# Minibinder mutations against a Paenibacillus DinB family protein

The target is a DinB family protein from Paenibacillus.

Target sequence: MIDYPQKEEFNPYYDRYISLLKGQDVLVQLELQIDQMKQLLTSVSEKDWTYRYAPDKWTLKEVIGHIIDNERIMAYRMMCIAYGEQKSLPGYDQDDYMSQDPYAHCTPQELLEEYITVRRATLALLKRLPARFLARIGNANQSDTSARALAYIIAGHELHHMRIIQERYLQPN

Starting binder: GDGPDDDPEKSPQVIESRRLHAMMRNGELSDDELEAFRRRLQQLAAADDASKGEKRVFEAILAEAEAEVARRNR

Co-folded model of the target and the binder:
């Protein structure tokens, strides 16, 4: 029900995420991804939780934490832009945040609970915003960005990471 | 996409940027296309999710595109 964004509505870097949702209903996908994450996090072993597939890569725990943090940031941008904010919204550096070790003592269950809480807040916001608000364009990190593009970014960014998790963390080929 | 990226050359955005860069060097971009390419590189280099390796590529090509814009304006 939320229209697919035009290419001028997002930083072209994010096409890698948004394009994963082509032909899909983004609200349906955001709901379905809850079940996928639940299945992952209820079955993960301690060995898998702290695993890095290469020395300079994040642990699985850190990837999950990053997914949650990214959703918080993109949902904030989505709300501001939907409300008509025209000031440029700041970027963030994911490696700088990760260097703080913010998930040091988190269990899979704790992050699953946080993930669901954040996703439910995102869905509540999306479901109450009229389509005309979702089509509004603001600016995020030097790029014209629509609120609806950010919904697609949230879903696609998670799909991107879930593919990497499946390929590299859970018996990578 | 899960920490520092080991190979920016697998990035679709790097691949496309290198293709357009080659076209610029071969004189195949109009003034309007060059300006659009320059703006696209600015956006790519600024993206939150762009790795350090990707940013280095985008910034290097951006510097060359900026120099080419300046040459055409002389």
């Amino acid at each position: 029900m939320i229209d697919y964004p035009q290419k001028e509505e997002f930083n072209p870097y994010y096409d890698r995420y948004i394009s994963l949702l082509k032909g899909q209903d983004v609200l349906v996908q955001l709901e379905l991804q809850i079940d996928q994450m639940k299945q992952l996090l209820t079955s993960v072993s301690e060995k898998d939780w702290t695993y890095r597939y290469a020395p300079d890569k994040w642990t699985l725990k850190e990837v999950i934490g990053h997914i949650i943090d990214n959703e918080r940031i993109m949902a904030y941008r989505m709300m501001c832009i939907a409300y008509g904010e025209q000031k440029s919204l700041p970027g963030y550096d994911q490696d700088d945040y990760m260097s703080q070790d913010p998930y040091a003592h988190c269990t899979p269950q704790e992050l699953l609970e946080e993930y669901i809480t954040v996703r439910r807040a995102t869905l509540a916001l999306l479901k109450r915003l009229p389509a005309r608000f979702l089509a509004r364009i603001g600016n995020a990190n030097q790029s014209d960005t629509s609120a609806r593009a950010l919904a697609y970014i949230i879903a696609g960014h998670e799909l991107h990471h879930m593919r990497i998790i499946q390929e590299r963390y859970l018996q990578p080929n | 996409g899960d920490g520092p990226d080991d190979d920016p050359e697998k990035s679709p955005q790097v691949i496309e940027s290198r293709r357009l860069h080659a076209m610029m060097r071969n004189g195949e971009l109009s003034d309007d296309e060059l300006e659009a390419f320059r703006r696209r590189l600015q956006q790519l280099a600024a993206a939150d999710d762009a790795s350090k390796g990707e940013k280095r590529v985008f910034e290097a090509i951006l510097a060359e595109a900026e120099a080419e814009v300046a040459r055409r304006n002389r």

All structures and binding effects described here come from computation, with no experimental measurement.

## Step 1: D48Q

With D48Q, the binder is predicted to bind about as well as before, so the starting design remains the incumbent. The loop aspartate forms a salt bridge with target R77 and hydrogen bonds to target Y14, N141 and the Y92 backbone. Glutamine loses the Y14 and N141 bonds but still hydrogen-bonds to R77 and the Y92 backbone, suggesting that a neutral polar group can substitute for the charge.

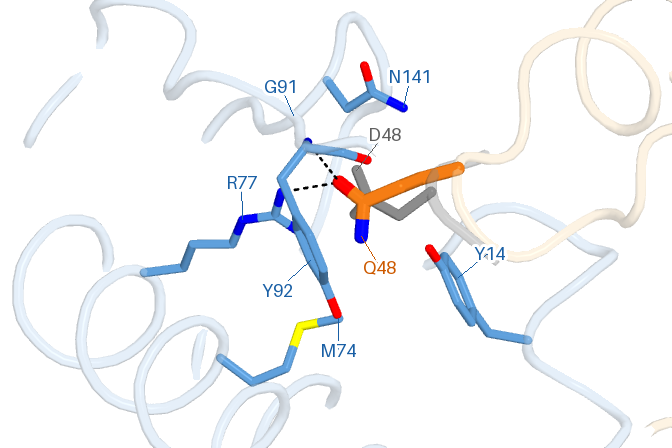
D48Q near target Y14, R77, Y92 and N141, with the old side chain in gray, the new one in orange and target residues in blue. Dashes in these pictures mark polar contacts in a single prediction; the description keeps to bonds found in a majority of the models.

## Step 2: E54R

E54R makes the binder far less likely to bind, by the model, and is dropped. In helix 3, the glutamate hydrogen-bonds to target Y13 and forms a salt bridge with target R16. The variant has no reliable placement, plausibly because arginine breaks this pairing and sets one positive charge against another.

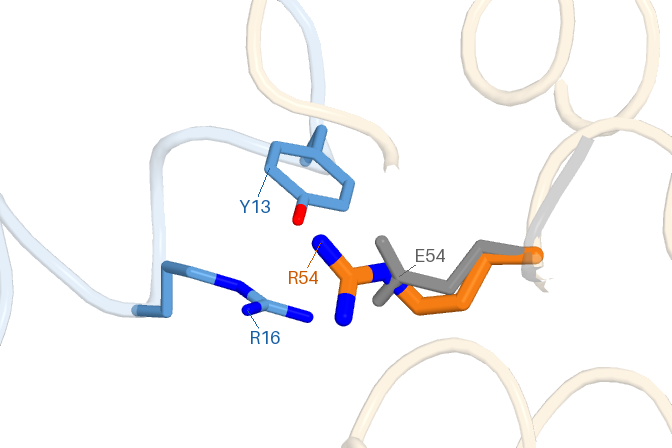
E54R overlaid on the earlier pose, beside target Y13 and R16.

## Step 3: R40K + F58E

R40K + F58E is predicted to bind worse and is not kept. Lysine in helix 2 rests against target P12, as arginine does. In helix 3, F58 only grazes target Y13, and glutamate makes no lasting target contact. Losing the aromatic ring might loosen the binder's own packing, but the contacts offer no clear explanation.

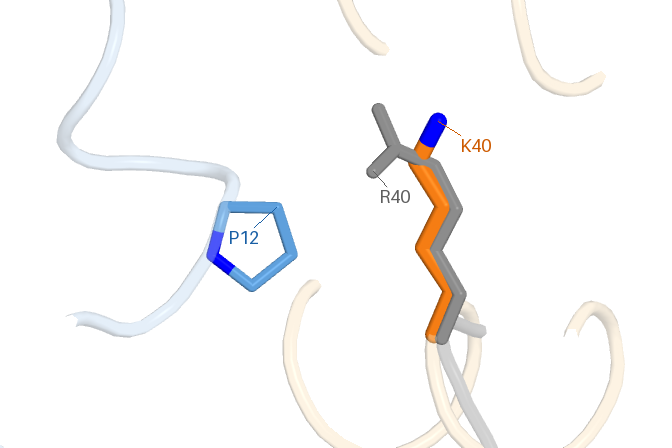
R40K beside target P12.

## Step 4: L44F + D48A

The model rates L44F + D48A less likely to bind, and the incumbent stands. Phenylalanine in helix 2 preserves leucine's contacts with target P12 and Y13. Alanine gives up the aspartate's polar network, leaving only a hydrogen bond from its backbone to target Y14. That loss is a plausible cause, although the phenylalanine may contribute.

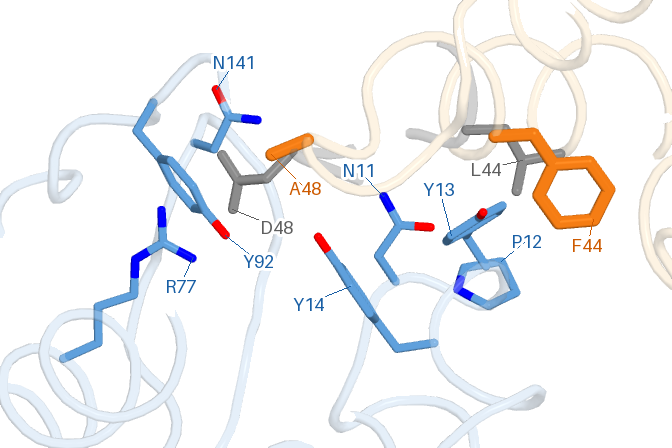
L44F + D48A among target P12, Y13, Y14, R77, Y92 and N141.

## Step 5: P4Y + L44V

P4Y + L44V is predicted to bind better and becomes the incumbent. In the N-terminal loop, proline offers only a backbone hydrogen bond to target K57. Tyrosine instead lies against target Y53, H161 and I164, hydrogen-bonding to H161 and, through its backbone, to Y53. Binder D2 loses its hold on target Y53.

Valine maintains the contacts with target P12 and Y13, and binder F58 now also packs against that tyrosine. The ring and hydroxyl of binder Y4 suit its partly polar, partly hydrophobic site, but neither mutation is tested alone.

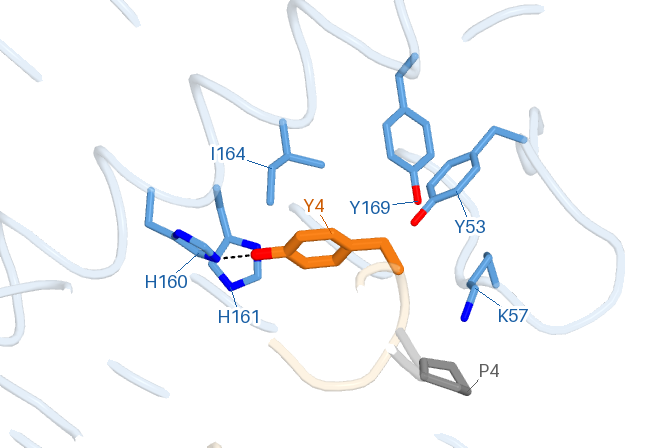
P4Y near target Y53, K57, H161 and I164, with the old binder overlaid on the new pose.

## Step 6: G1P + S51D

G1P + S51D is predicted to bind far worse and is discarded. Both original loop residues are marginal to the interface, with G1 brushing target Q94 and S51 brushing target Y13. The model cannot place the variant reliably. Proline could stiffen the terminus and aspartate could disturb the acidic loop, but the contacts do not settle this.

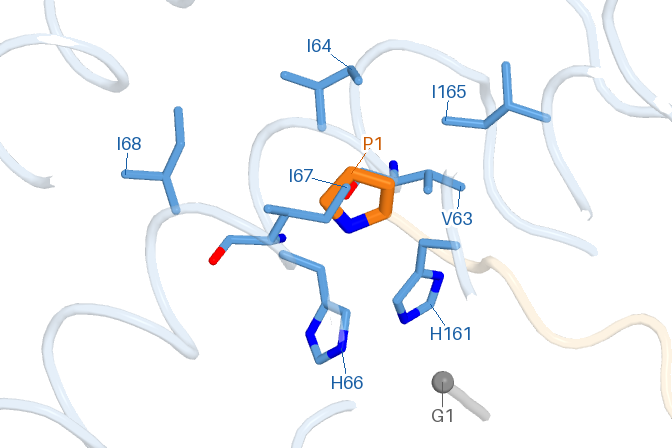
G1P overlaid on the earlier pose, near target V63, H66 and H161.

## Step 7: G3A + Q13R

After G3A + Q13R, binding is far less likely by the model, so the incumbent is unchanged. Binder G3 makes a main-chain hydrogen bond with target W58, while Q13 in helix 1 touches target Y13 and hydrogen-bonds to target R16. No dependable complex emerges. Alanine may restrict the loop, or the new arginine may repel target R16.

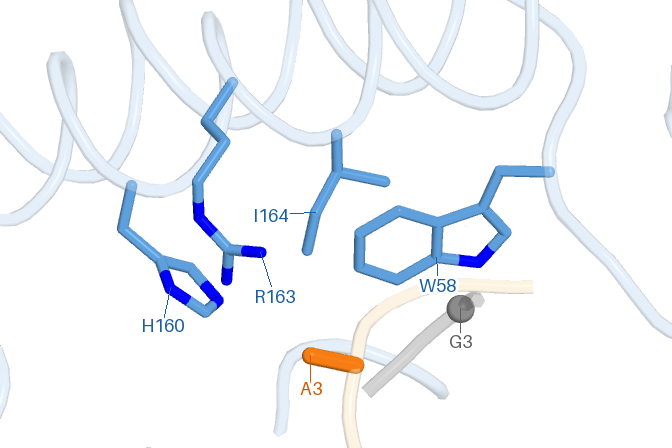
G3A overlaid on the earlier pose, near target W58, H160 and I164.

## Step 8: A50M

A50M alone leaves the binder far less likely to bind, by the model, and is rejected. The loop alanine sits directly against target Y13, and with methionine the binding position becomes uncertain. The likely reading is that there is room for a methyl group here but not for a long side chain.

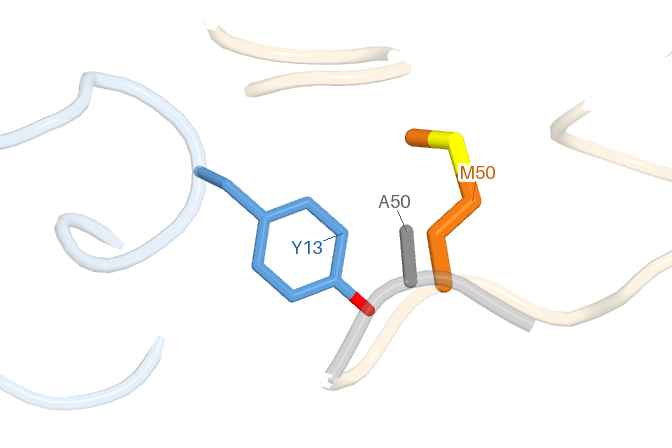
A50M overlaid on the earlier pose, beside target Y13.

## Step 9: G1Y + V44W

G1Y + V44W is predicted to bind far worse and is not carried forward. Large aromatic residues replace the terminal glycine near target Q94 and the valine against target P12 and Y13, and no reliable arrangement results. Tryptophan may be too bulky, although phenylalanine at binder position 44 keeps both contacts in step 4 and the new tyrosine could also be responsible.

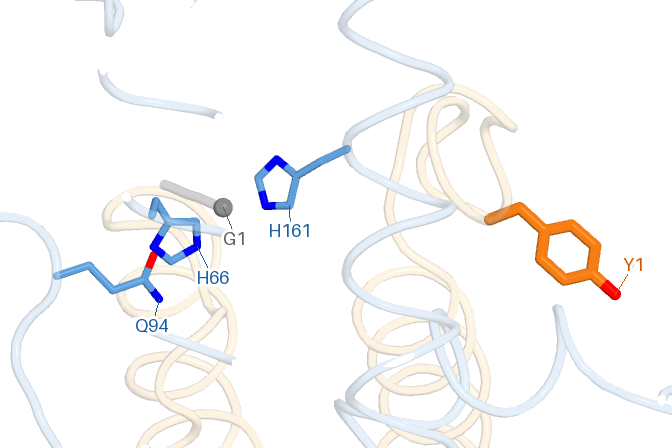
G1Y overlaid on the earlier pose, near target H66, Q94 and H161.

## Step 10: S11W + A50W

By the model, S11W + A50W is far less likely to bind, and the incumbent stays. Tryptophans replace a loop serine that hydrogen-bonds to target R16 and the alanine against target Y13. The variant's placement is uncertain. Crowding at binder position 50 would agree with step 8, though the effect of S11W cannot be separated.

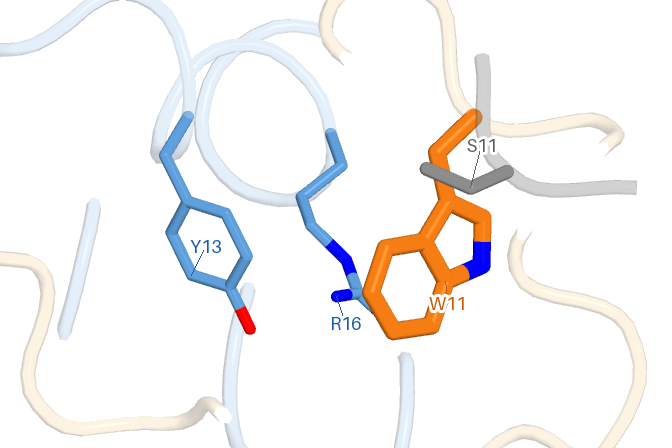
S11W beside target Y13 and R16.

## Step 11: G3S + Y4F

G3S + Y4F is predicted to bind far worse and is set aside, with no trustworthy complex to inspect. Phenylalanine lacks the hydroxyl with which binder Y4 can hydrogen-bond to target H161. Serine adds a side chain where the binder backbone meets target W58. As in step 7, the loop may need glycine's flexibility, but both tests include a second mutation.

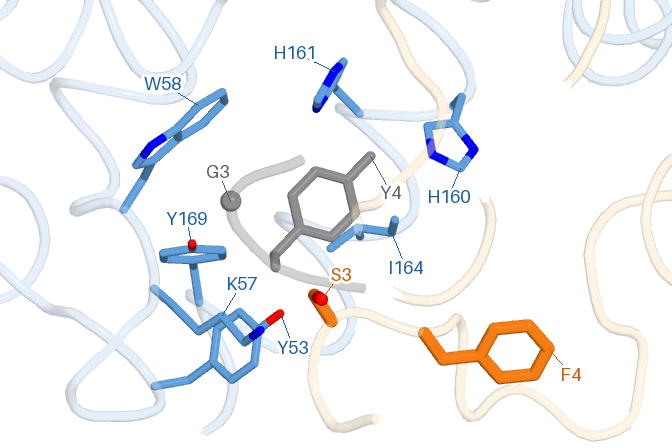
G3S + Y4F overlaid on the earlier pose, near target Y53, W58, H161 and I164.

## Step 12: P12E + E54D

P12E + E54D is far less likely to bind, by the model, and is dropped. Binder P12, at the start of helix 1, only skims target R16. Aspartate keeps the charge of binder E54 but may be too short to reach both target Y13 and R16. Because the variant cannot be placed with confidence, the loss of proline remains another possible cause.

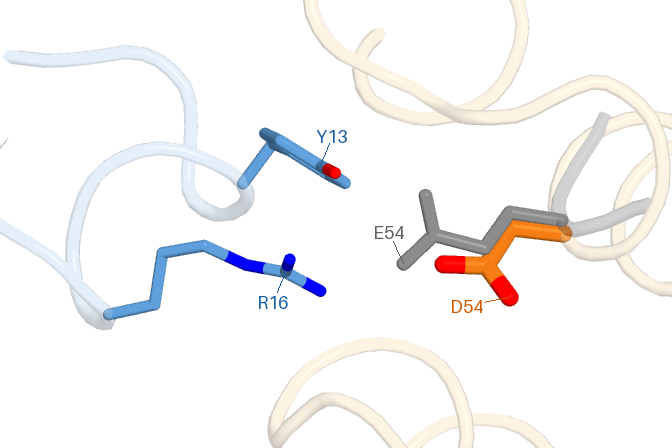
E54D overlaid on the earlier pose, beside target Y13 and R16.

## Step 13: Q13E + A50I

The binder carrying Q13E + A50I is predicted to bind far worse and does not replace the incumbent. Glutamate might be expected to pair with target R16, which the glutamine hydrogen-bonds to, yet no reliable binding mode appears. Isoleucine again enlarges the alanine against target Y13, consistent with the crowding inferred for methionine and tryptophan.

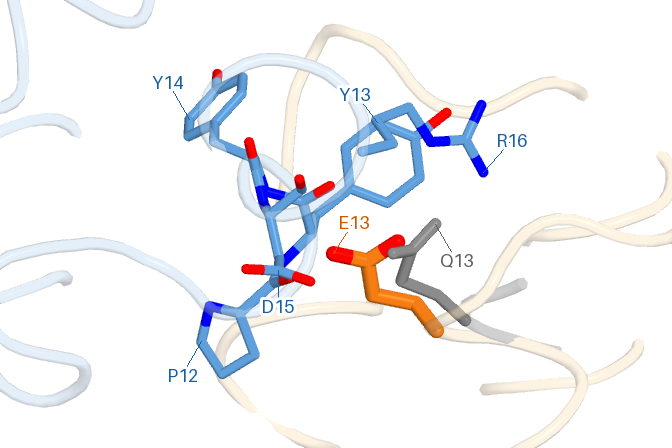
Q13E overlaid on the earlier pose, near target Y13, D15 and R16.

## Step 14: D49L

With D49L, the binder is predicted to bind better, and this variant becomes the incumbent. The loop aspartate lies among target Y13, Y14 and Y17 and hydrogen-bonds to Y17. Leucine gives up that bond but packs against target Y14, Y17, N70 and H157. Its backbone keeps a hydrogen bond to target Y13 and adds one to Q94. This aromatic-lined pocket probably prefers a hydrophobic side chain to a charge that is costly to bury.

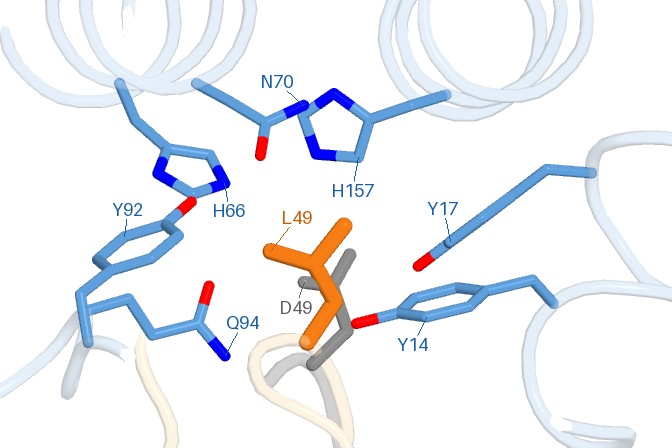
D49L among target Y14, Y17, N70, Q94 and H157.

## Step 15: A47M + D48S

A47M + D48S makes binding far less likely, by the model, and is discarded. Methionine replaces another loop alanine resting on target Y13, while serine removes the charge that pairs with target R77. The variant lacks a dependable placement, and either crowding or a weakened polar anchor could be responsible.

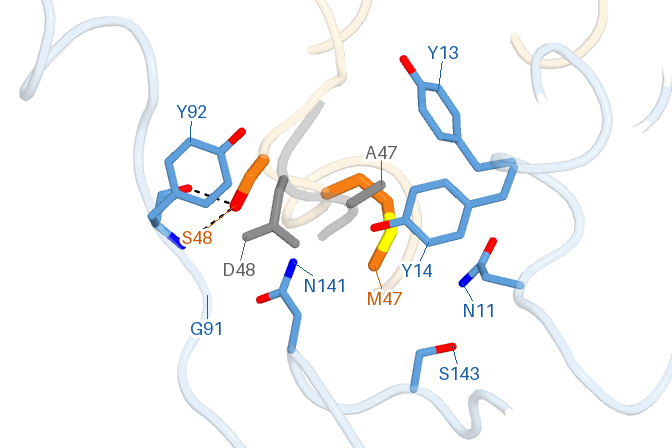
A47M + D48S near target Y13, Y14, Y92 and N141.

## Step 16: D48S

On its own, D48S is predicted to bind worse, so the aspartate stays. Serine still hydrogen-bonds to target R77, N141 and the Y92 backbone, but loses the salt bridge and the side-chain bond to target Y14. Glutamine also loses these in step 1, on an earlier design, without a predicted penalty, so serine's shorter reach may matter as well. The milder decline than in step 15 suggests that A47M adds harm there.

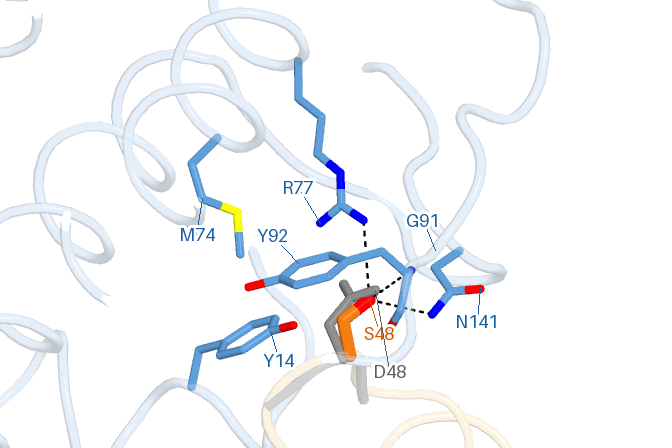
D48S among target Y14, R77, Y92 and N141.

## Step 17: D5N + Q13L

The model finds D5N + Q13L less likely to bind, and the incumbent holds. Asparagine preserves the loop's backbone hydrogen bond to target K57 but removes a negative charge near that lysine. Leucine keeps glutamine's contact with target Y13 and loses the one with R16. These small contact changes do not identify a cause.

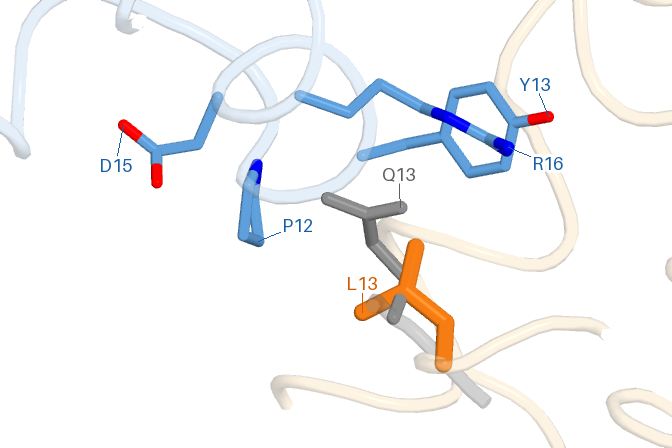
Q13L near target P12, Y13 and R16.

## Step 18: Q13S + Q43L

Q13S + Q43L is predicted to bind better and becomes the incumbent. Serine touches target Y13 but not R16, so losing that contact is unlikely to explain step 17 by itself. In helix 2, leucine trades glutamine's hydrogen bond to target S143 for packing against it, while keeping the target P12 contact and a backbone bond to target N11. Binder Y4 also regains contacts with target H161 and I164. A hydrophobic side chain may suit the surface beside the target proline, but the credit cannot be divided between the mutations.

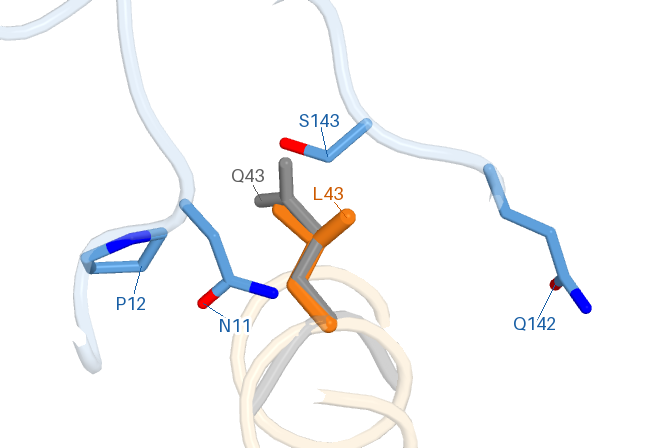
Q43L beside target N11, P12, Q142 and S143.

## The resulting design

The best design overall carries P4Y + Q13S + Q43L + L44V + D49L. It is predicted to bind far better than the starting binder, with a confidently modelled interface.

Final binder: GDGYDDDPEKSPSVIESRRLHAMMRNGELSDDELEAFRRRLQLVAAADLASKGEKRVFEAILAEAEAEVARRNR

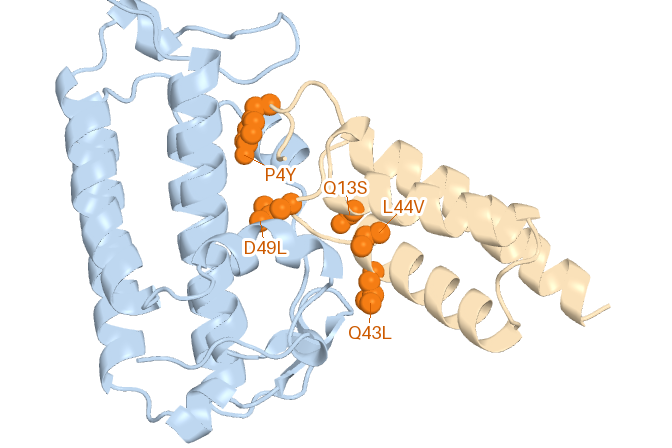
The whole final complex, with the target in pale blue, the binder in pale orange and side chains that differ from the start as orange spheres.

## What the target wants from a binder

The predictions favor a binder that fits closely around target P12 and Y13 and anchors the loop at binder positions 47 to 50. Position 49 suits a hydrophobic residue such as leucine, filling the pocket of target Y14, Y17, N70, M74 and H157. Position 48 needs a polar group with enough reach for target R77 and the Y92 backbone, either aspartate or, in the starting design, glutamine. Alanine is favored at 50 and probably at 47, and glutamate at 54 pairs with target Y13 and R16.

With support only from paired mutations, the predictions also favor leucine at binder position 43 and valine at 44 against target P12, and serine at 13. The same caveat applies to glycine at 3 and to tyrosine at 4, which holds a second patch around target Y53, H161 and I164.

The changes to avoid, by the model, are added bulk against target Y13, a positive charge facing target R16, a short side chain at binder position 48 and a return to aspartate in the pocket at 49.